# Fitting a minibinder to a winged helix-turn-helix regulator

The starting design is an 88-residue helical minibinder that lays three helices against its target, a winged helix-turn-helix transcriptional regulator from Methanomicrobiaceae.

Target sequence: MVKKEKQALPEGALETVEESGGISEIYRALPEEETAILLKDIYHACSDIYRIKILFMLTKQPLCVCIIREVLDISDSRLSYHLKILQKAGLISGTSKGTWIIYELTKKGRFFSDLNIKISGKV

Starting binder: DEDDMTEEELEEELEEVLAEMKAMLKDNPQLFDIIVDLLNEIEDPSERLEMASLAAMMLAVQNGESGAIINRFGKMYNRAERRSRRKQ

A model of the two together, with the target as the first chain:
Amino acid sequence: MVKKEKQALPEGALETVEESGGISEIYRALPEEETAILLKDIYHACSDIYRIKILFMLTKQPLCVCIIREVLDISDSRLSYHLKILQKAGLISGTSKGTWIIYELTKKGRFFSDLNIKISGKV
Amino acid sequence: DEDDMTEEELEEELEEVLAEMKAMLKDNPQLFDIIVDLLNEIEDPSERLEMASLAAMMLAVQNGESGAIINRFGKMYNRAERRSRRKQ
Repeated sequence: MVKKEKQALPEGALETVEESGGISEIYRALPEEETAILLKDIYHACSDIYRIKILFMLTKQPLCVCIIREVLDISDSRLSYHLKILQKAGLISGTSKGTWIIYELTKKGRFFSDLNIKISGKV
Repeated sequence: DEDDMTEEELEEELEEVLAEMKAMLKDNPQLFDIIVDLLNEIEDPSERLEMASLAAMMLAVQNGESGAIINRFGKMYNRAERRSRRKQ
């Protein structure tokens, strides 16, 4: 494996951040790992038209995966991909009912979906 | 335990969060009003603080606030989320 070598800073680079308290303040001001992961998962979940449509449909009622697939007109594998992303972000949850999986919004998912509806209705 | 908050403490934190959100949304008071309306639909104080903290964290990111501010809202969210989950 290639050895890692830490590169020295260009001359004058540290001076560019002195008024903000230097590199130490930049590092201290970063979001903590847990916070960054939470933000990443939410933004990733909301950055796709199909996932926005899924959230929108679920504001009306819980739906089986078969209905969601029919409305979106996408493959099973593509739908599963989107549902996993929404579930990882904590926006939806699935419950088995016989051979069916029924998806519904979580509390977090309802809050953001209702917000998006109100913003969209004002355009 | 540190995660257990009195109703007075929950209301106090919510007021602080709402004041900060209002400041971040001073140029978009209509959006602030929408957020407040949605929060008022939530009956449980812990769940209300949970959602308010999450909304404030995301607004802080969009507004370019410091990581310290973002982290503070994130910690508020995590505490409130744990409290709300216990009530399910």

Binder helix 2 follows the target from Phe111 to Lys122. Helix 3 covers the target's Leu38, Leu39, Ile42 and Tyr43, along with Lys107, Lys108, Phe111 and Phe112. Helix 4 makes hydrogen bonds around the target's Ala29 to Glu34.

Nothing is measured in a lab: the structures, and the interface score that decides each effect, are computed. Each step mutates the template, meaning the best design so far, and is compared with it.

## Helix packing and the target loop

What does L31D + A55V do, given that binder Leu31 rests on the target's Ile119 and binder Ala55 on its Phe111? The pair is predicted to be neutral and is set aside. Both contacts survive, and Asp31 adds a salt bridge to the target's Lys122. That bridge may be too exposed to count for much.

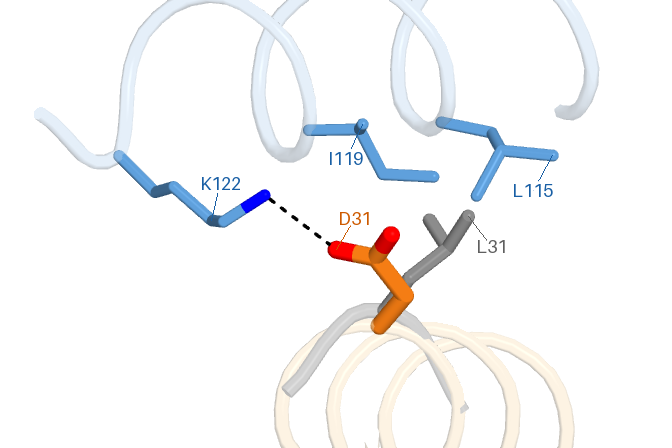
L31D beside target Leu115, Ile119 and Lys122, with the old side chain gray, the new one orange and target residues blue. In every panel, a dashed line is a polar contact in that particular model; the description keeps to bonds found in a majority of the models.

Binder Asn71 lies against the target's Pro31 and Glu32 and hydrogen-bonds to the backbone of Leu30 and Glu32. How does N71D fare? Computed binding holds level, so the template stays. Aspartate trades the Leu30 bond for one to the target's Thr35 but brings negative charge near Glu32, and these effects may cancel.

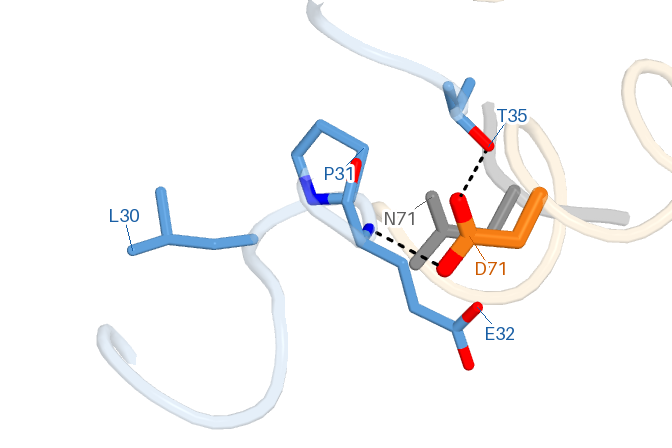
N71D with target Leu30, Pro31, Glu32 and Thr35.

Binder Leu54 nestles against the target's Ile42, Lys108 and Phe112, while binder Gly67 makes a backbone hydrogen bond with target Ala29. What follows from L54K + G67L? The pair is predicted to be strongly deleterious and is dropped. No reliable binding pose emerges. Lysine could bury a charge among nonpolar groups, or leucine could crowd a close backbone approach, but the step cannot separate them.

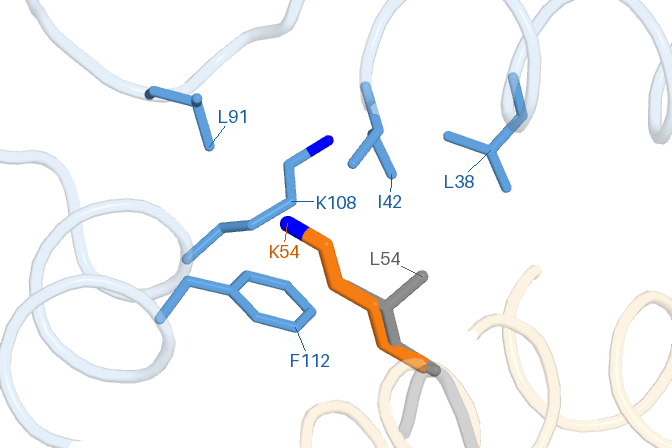
L54K, laid onto the earlier design's pose, among target Leu38, Ile42, Lys108 and Phe112.

What happens with M57F, where the binder's methionine touches the target's Leu38 and Leu39? Predicted affinity hardly moves, and methionine stays. The ring keeps both contacts and reaches target Thr35, while the salt bridge to target Lys107 passes from binder Glu47 to Glu50. Either large nonpolar residue seems to fit.

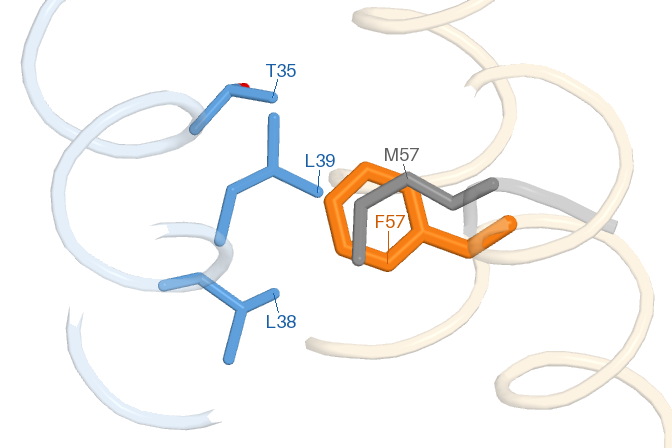
M57F against target Thr35, Leu38 and Leu39.

## The polar edges

Binder Asp37 has no lasting target contact, Asn71 bonds to the target's loop, and Asn78 hydrogen-bonds to target Glu34. How does D37E + N71D + N78M compare? It comes out ahead in the prediction and becomes the template. Glu37 forms a salt bridge with target Lys118, Asp71 bonds to Thr35 and the Glu32 backbone, and Met78 leans on Glu34. Since N71D alone is neutral, the gain plausibly involves the longer reach of Glu37, the packing of Met78, or the combination.

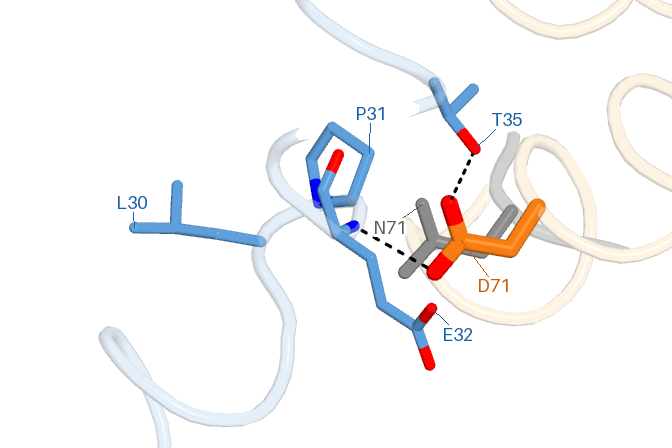
N71D near target Leu30, Pro31, Glu32 and Thr35.

Binder Val61, on helix 3, now touches the target's Leu39. What is the effect of V61D? Computed binding goes up, and the mutation is carried forward. Asp61 retains the Leu39 contact, meets target Tyr43 and hydrogen-bonds to it. A tyrosine hydroxyl is a good donor for a carboxylate, which probably explains why a charge suits the edge of this nonpolar patch.

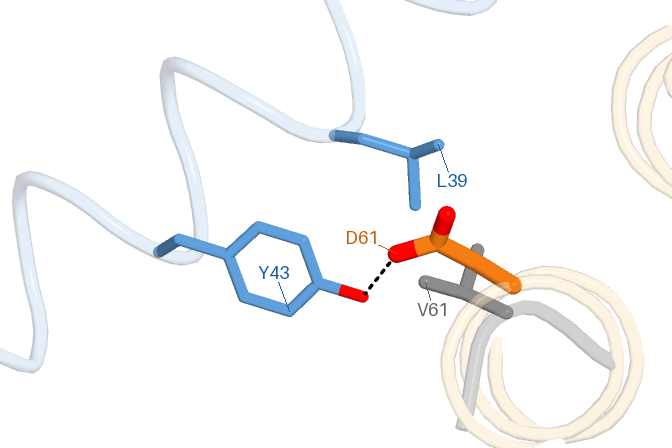
V61D next to target Leu39 and Tyr43.

Binder Lys75 forms a salt bridge with the target's Glu32. Where does K75R leave the design? The two are level by the score, and lysine remains. Arginine finds no stable partner, which suggests that this bridge contributes little.

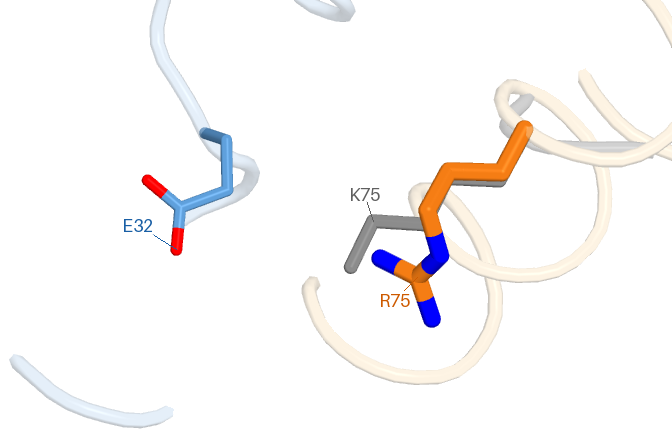
K75R and target Glu32.

In the template, binder Glu47 lies against the target's Lys107, while binder Tyr77 touches target Leu38 and hydrogen-bonds to Lys108. What comes of E47D + Y77A? The pair is predicted to be beneficial and enters the template. Asp47 forms a salt bridge with Lys107, Ala77 loses touch with the target, and binder Leu54 now contacts target Leu38. A better-placed charge or the removal of a bulky ring could be responsible; neither mutation is tested alone.

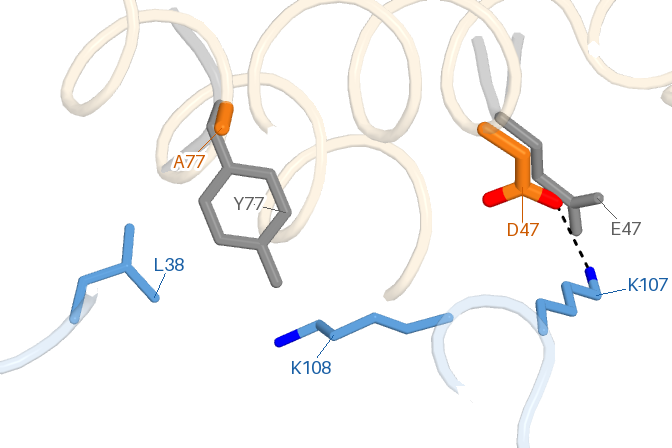
E47D + Y77A with target Leu38, Lys107 and Lys108.

## The central face and the binder's outskirts

Binder Leu38 spans the target's Phe111, Asp114, Leu115 and Lys118. What does L38V change? Predicted affinity is about the same, so leucine stays. Valine keeps those partners while nearby binder residues pick up contacts, so a smaller nonpolar group appears sufficient.

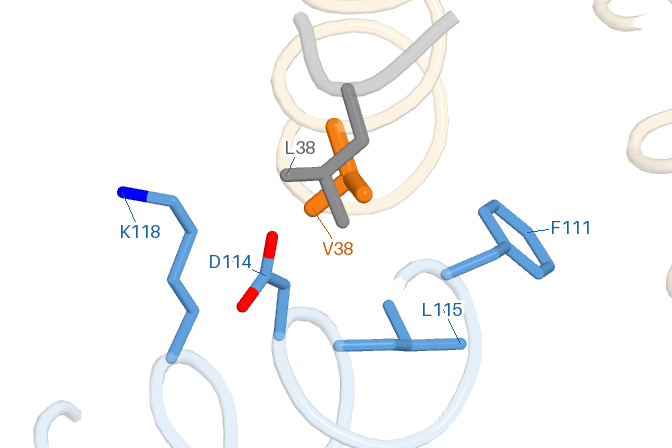
L38V facing target Phe111, Asp114, Leu115 and Lys118.

Binder Asp47 pairs with target Lys107, Met51 sits against target Lys108 and Phe111, and Lys75 pairs with target Glu32. How does D47Q + M51W + K75H perform? Computed binding goes down sharply, and the template stands. Gln47 loses its partner, Trp51 extends to Lys107, and His75 hydrogen-bonds to Glu32. Binder Glu37 and Leu38 also lose their hold on target Lys118. The bulky tryptophan may displace helix 2, though the lost charges could matter too.

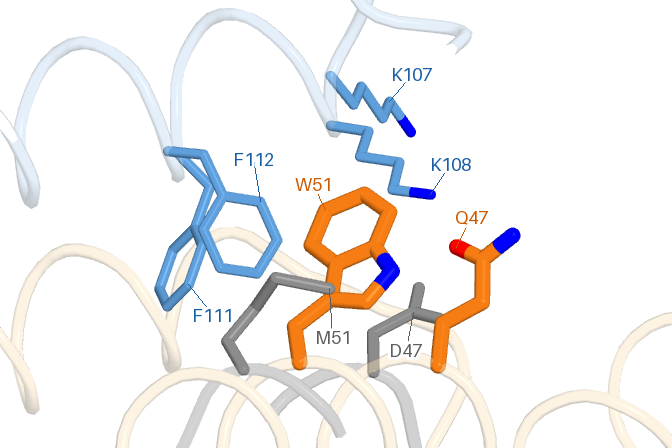
M51W and D47Q near target Lys107, Lys108, Phe111 and Phe112.

On binder helix 4, Ile70 only grazes the target's Pro31, Thr35 and Leu39, and Arg83 has no regular partner. What about I70V + R83Q? The pair is predicted to be neutral and is not kept. Valine grazes the same residues and glutamine stays free, so the interface is little altered.

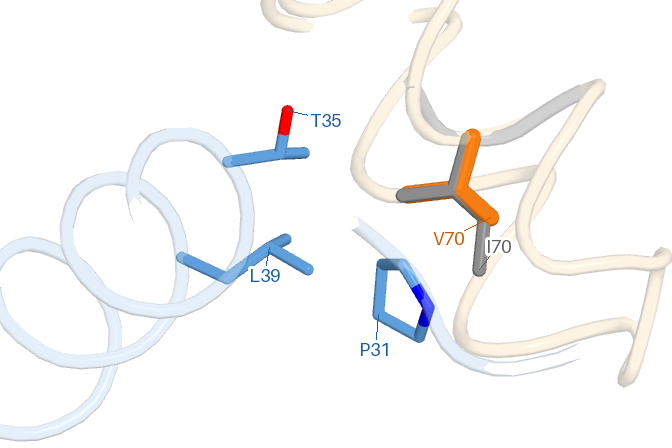
I70V beside target Pro31, Thr35 and Leu39.

Asp1 begins the binder chain in a loop, with no persistent target contact. What does D1H do? Computed binding is essentially unchanged, as is the template. Histidine also stays clear of the target, which likely explains the tie.

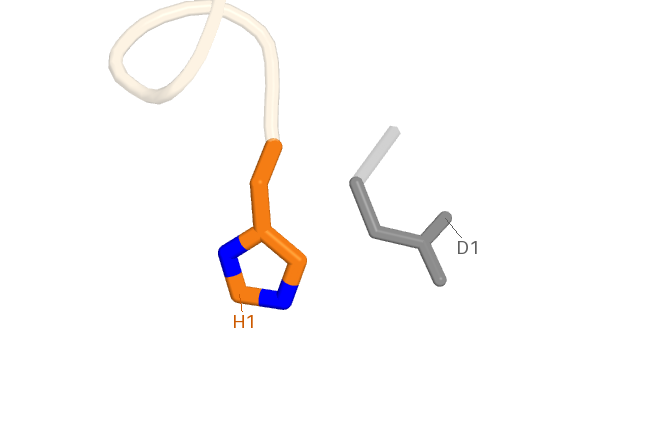
D1H, with the old binder laid onto the new pose and no target residue near enough to draw.

How does R83Q fare alone, replacing that unpartnered binder arginine? It draws level in the prediction and is left out. Gln83 again finds no partner. Binder Met57 loses a contact with target Thr35, at no apparent cost.

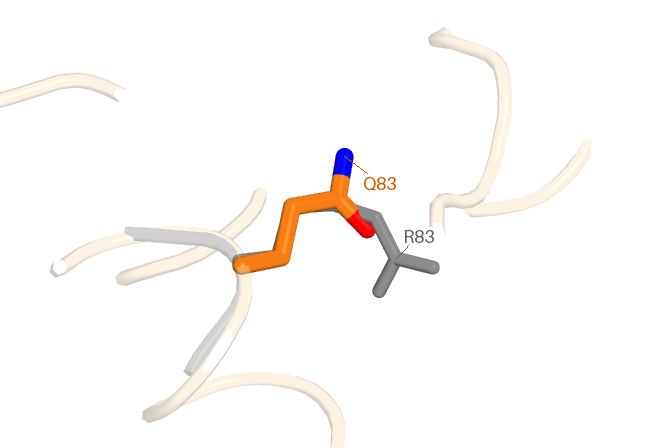
R83Q, with no target residue close enough to show.

## Around the target's aromatic residues

Binder Glu37 pairs with target Lys118, Met51 lies on target Lys108 and Phe111, and Gly74 just brushes target Thr35 and Leu38. What results from E37A + M51Y + G74I? The variant is far inferior by the score and is discarded. It yields no trustworthy pose, so any reason is tentative. Alanine cannot form the salt bridge, and the larger residues may crowd the interface. Both variants with an aromatic residue at 51 fall far behind, but each carries other mutations.

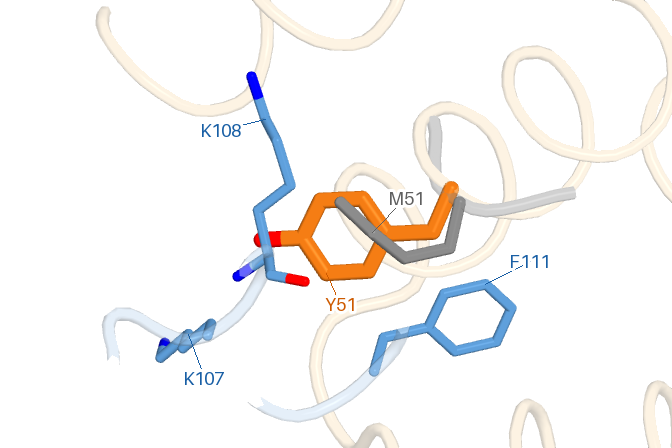
M51Y with target Lys107, Lys108 and Phe111.

Binder Leu38 covers the target's Phe111, Asp114, Leu115 and Lys118, whereas Pro45, on binder helix 3, has no settled contact. What does L38T + P45V bring? Predicted affinity stays put, and neither mutation is adopted. Thr38 keeps only Phe111 and Leu115, and Val45 remains free. The salt bridge to target Lys118 shifts from binder Glu37 to Glu41, which may help compensate.

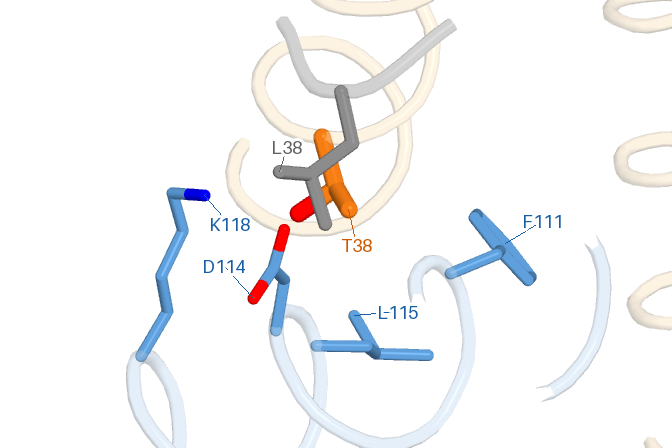
L38T against target Phe111, Asp114, Leu115 and Lys118.

Consider the same binder Leu38, together with Glu50, which skims target Lys108, and Leu54, which touches target Leu38, Lys108 and Phe112. How does L38E + E50A + L54I compare? Predicted affinity decreases, so the template is retained. Glu38 bridges to target Lys118 but loses Leu115 and sits near the like-charged Asp114. Ala50 makes no lasting contact, and Ile54 loses target Leu38. Since valine and threonine are tolerated at binder position 38, charge is a likelier problem there than the loss of leucine, though the other mutations may share the cost.

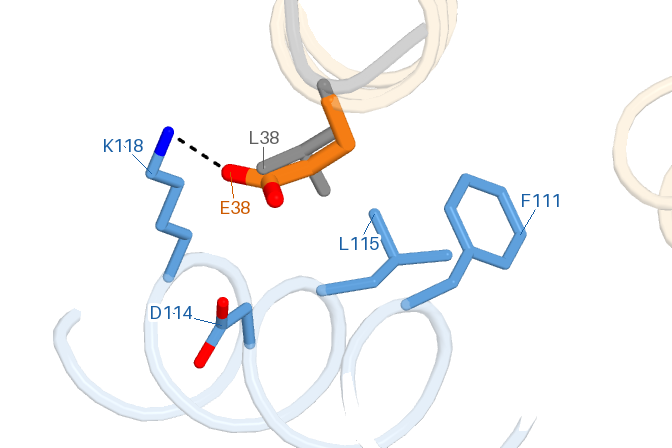
L38E among target Phe111, Asp114, Leu115 and Lys118.

Binder Met58 reaches the target's Ile42, Tyr43 and Phe112. What is the effect of M58V? It is predicted to be neutral, and methionine stays. Valine touches only Tyr43, and the contacts do not explain why that loss costs so little.

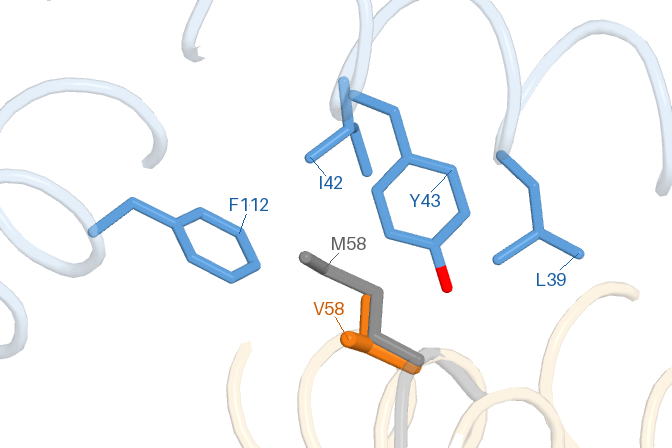
M58V near target Leu39, Ile42, Tyr43 and Phe112.

## What the target wants

The best design carries D37E + E47D + V61D + N71D + Y77A + N78M. It is far superior to the start by the score, with a confidently predicted interface.

Final binder: DEDDMTEEELEEELEEVLAEMKAMLKDNPQLFDIIVELLNEIEDPSDRLEMASLAAMMLADQNGESGAIIDRFGKMAMRAERRSRRKQ

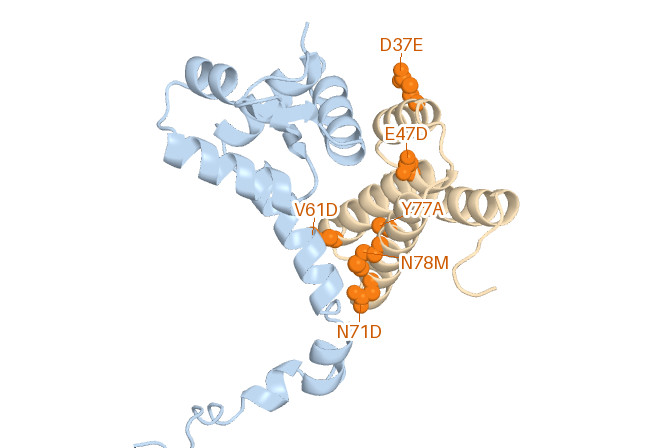
The final complex, with the target pale blue, the binder pale orange and side chains that differ from the start as orange spheres.

The predictions favor a nonpolar center. Binder Leu38, Leu39, Met51 and Ala55 surround the target's Phe111, while binder Leu54, Met57 and Met58 cover its Leu38, Leu39, Ile42, Tyr43 and Phe112. There is some freedom in size: valine serves at 38 or 58, and phenylalanine at 57.

Around that center, they favor acids that reach a partner. Binder Asp61, bonded to target Tyr43, is the only gain traced to a single mutation. Glu37 facing target Lys118 and Asp47 facing target Lys107 arrive within beneficial combinations, as do Met78 and the small Ala77. Binder position 71 accepts asparagine or aspartate for bonding to the target's loop, and positions 1 and 83 seem to matter little.

On the evidence of combined mutations only, the predictions discourage charge at binder positions 38 and 54, aromatic bulk at 51, large replacements for Gly67 and Gly74, and removal of the acids at 37 and 47.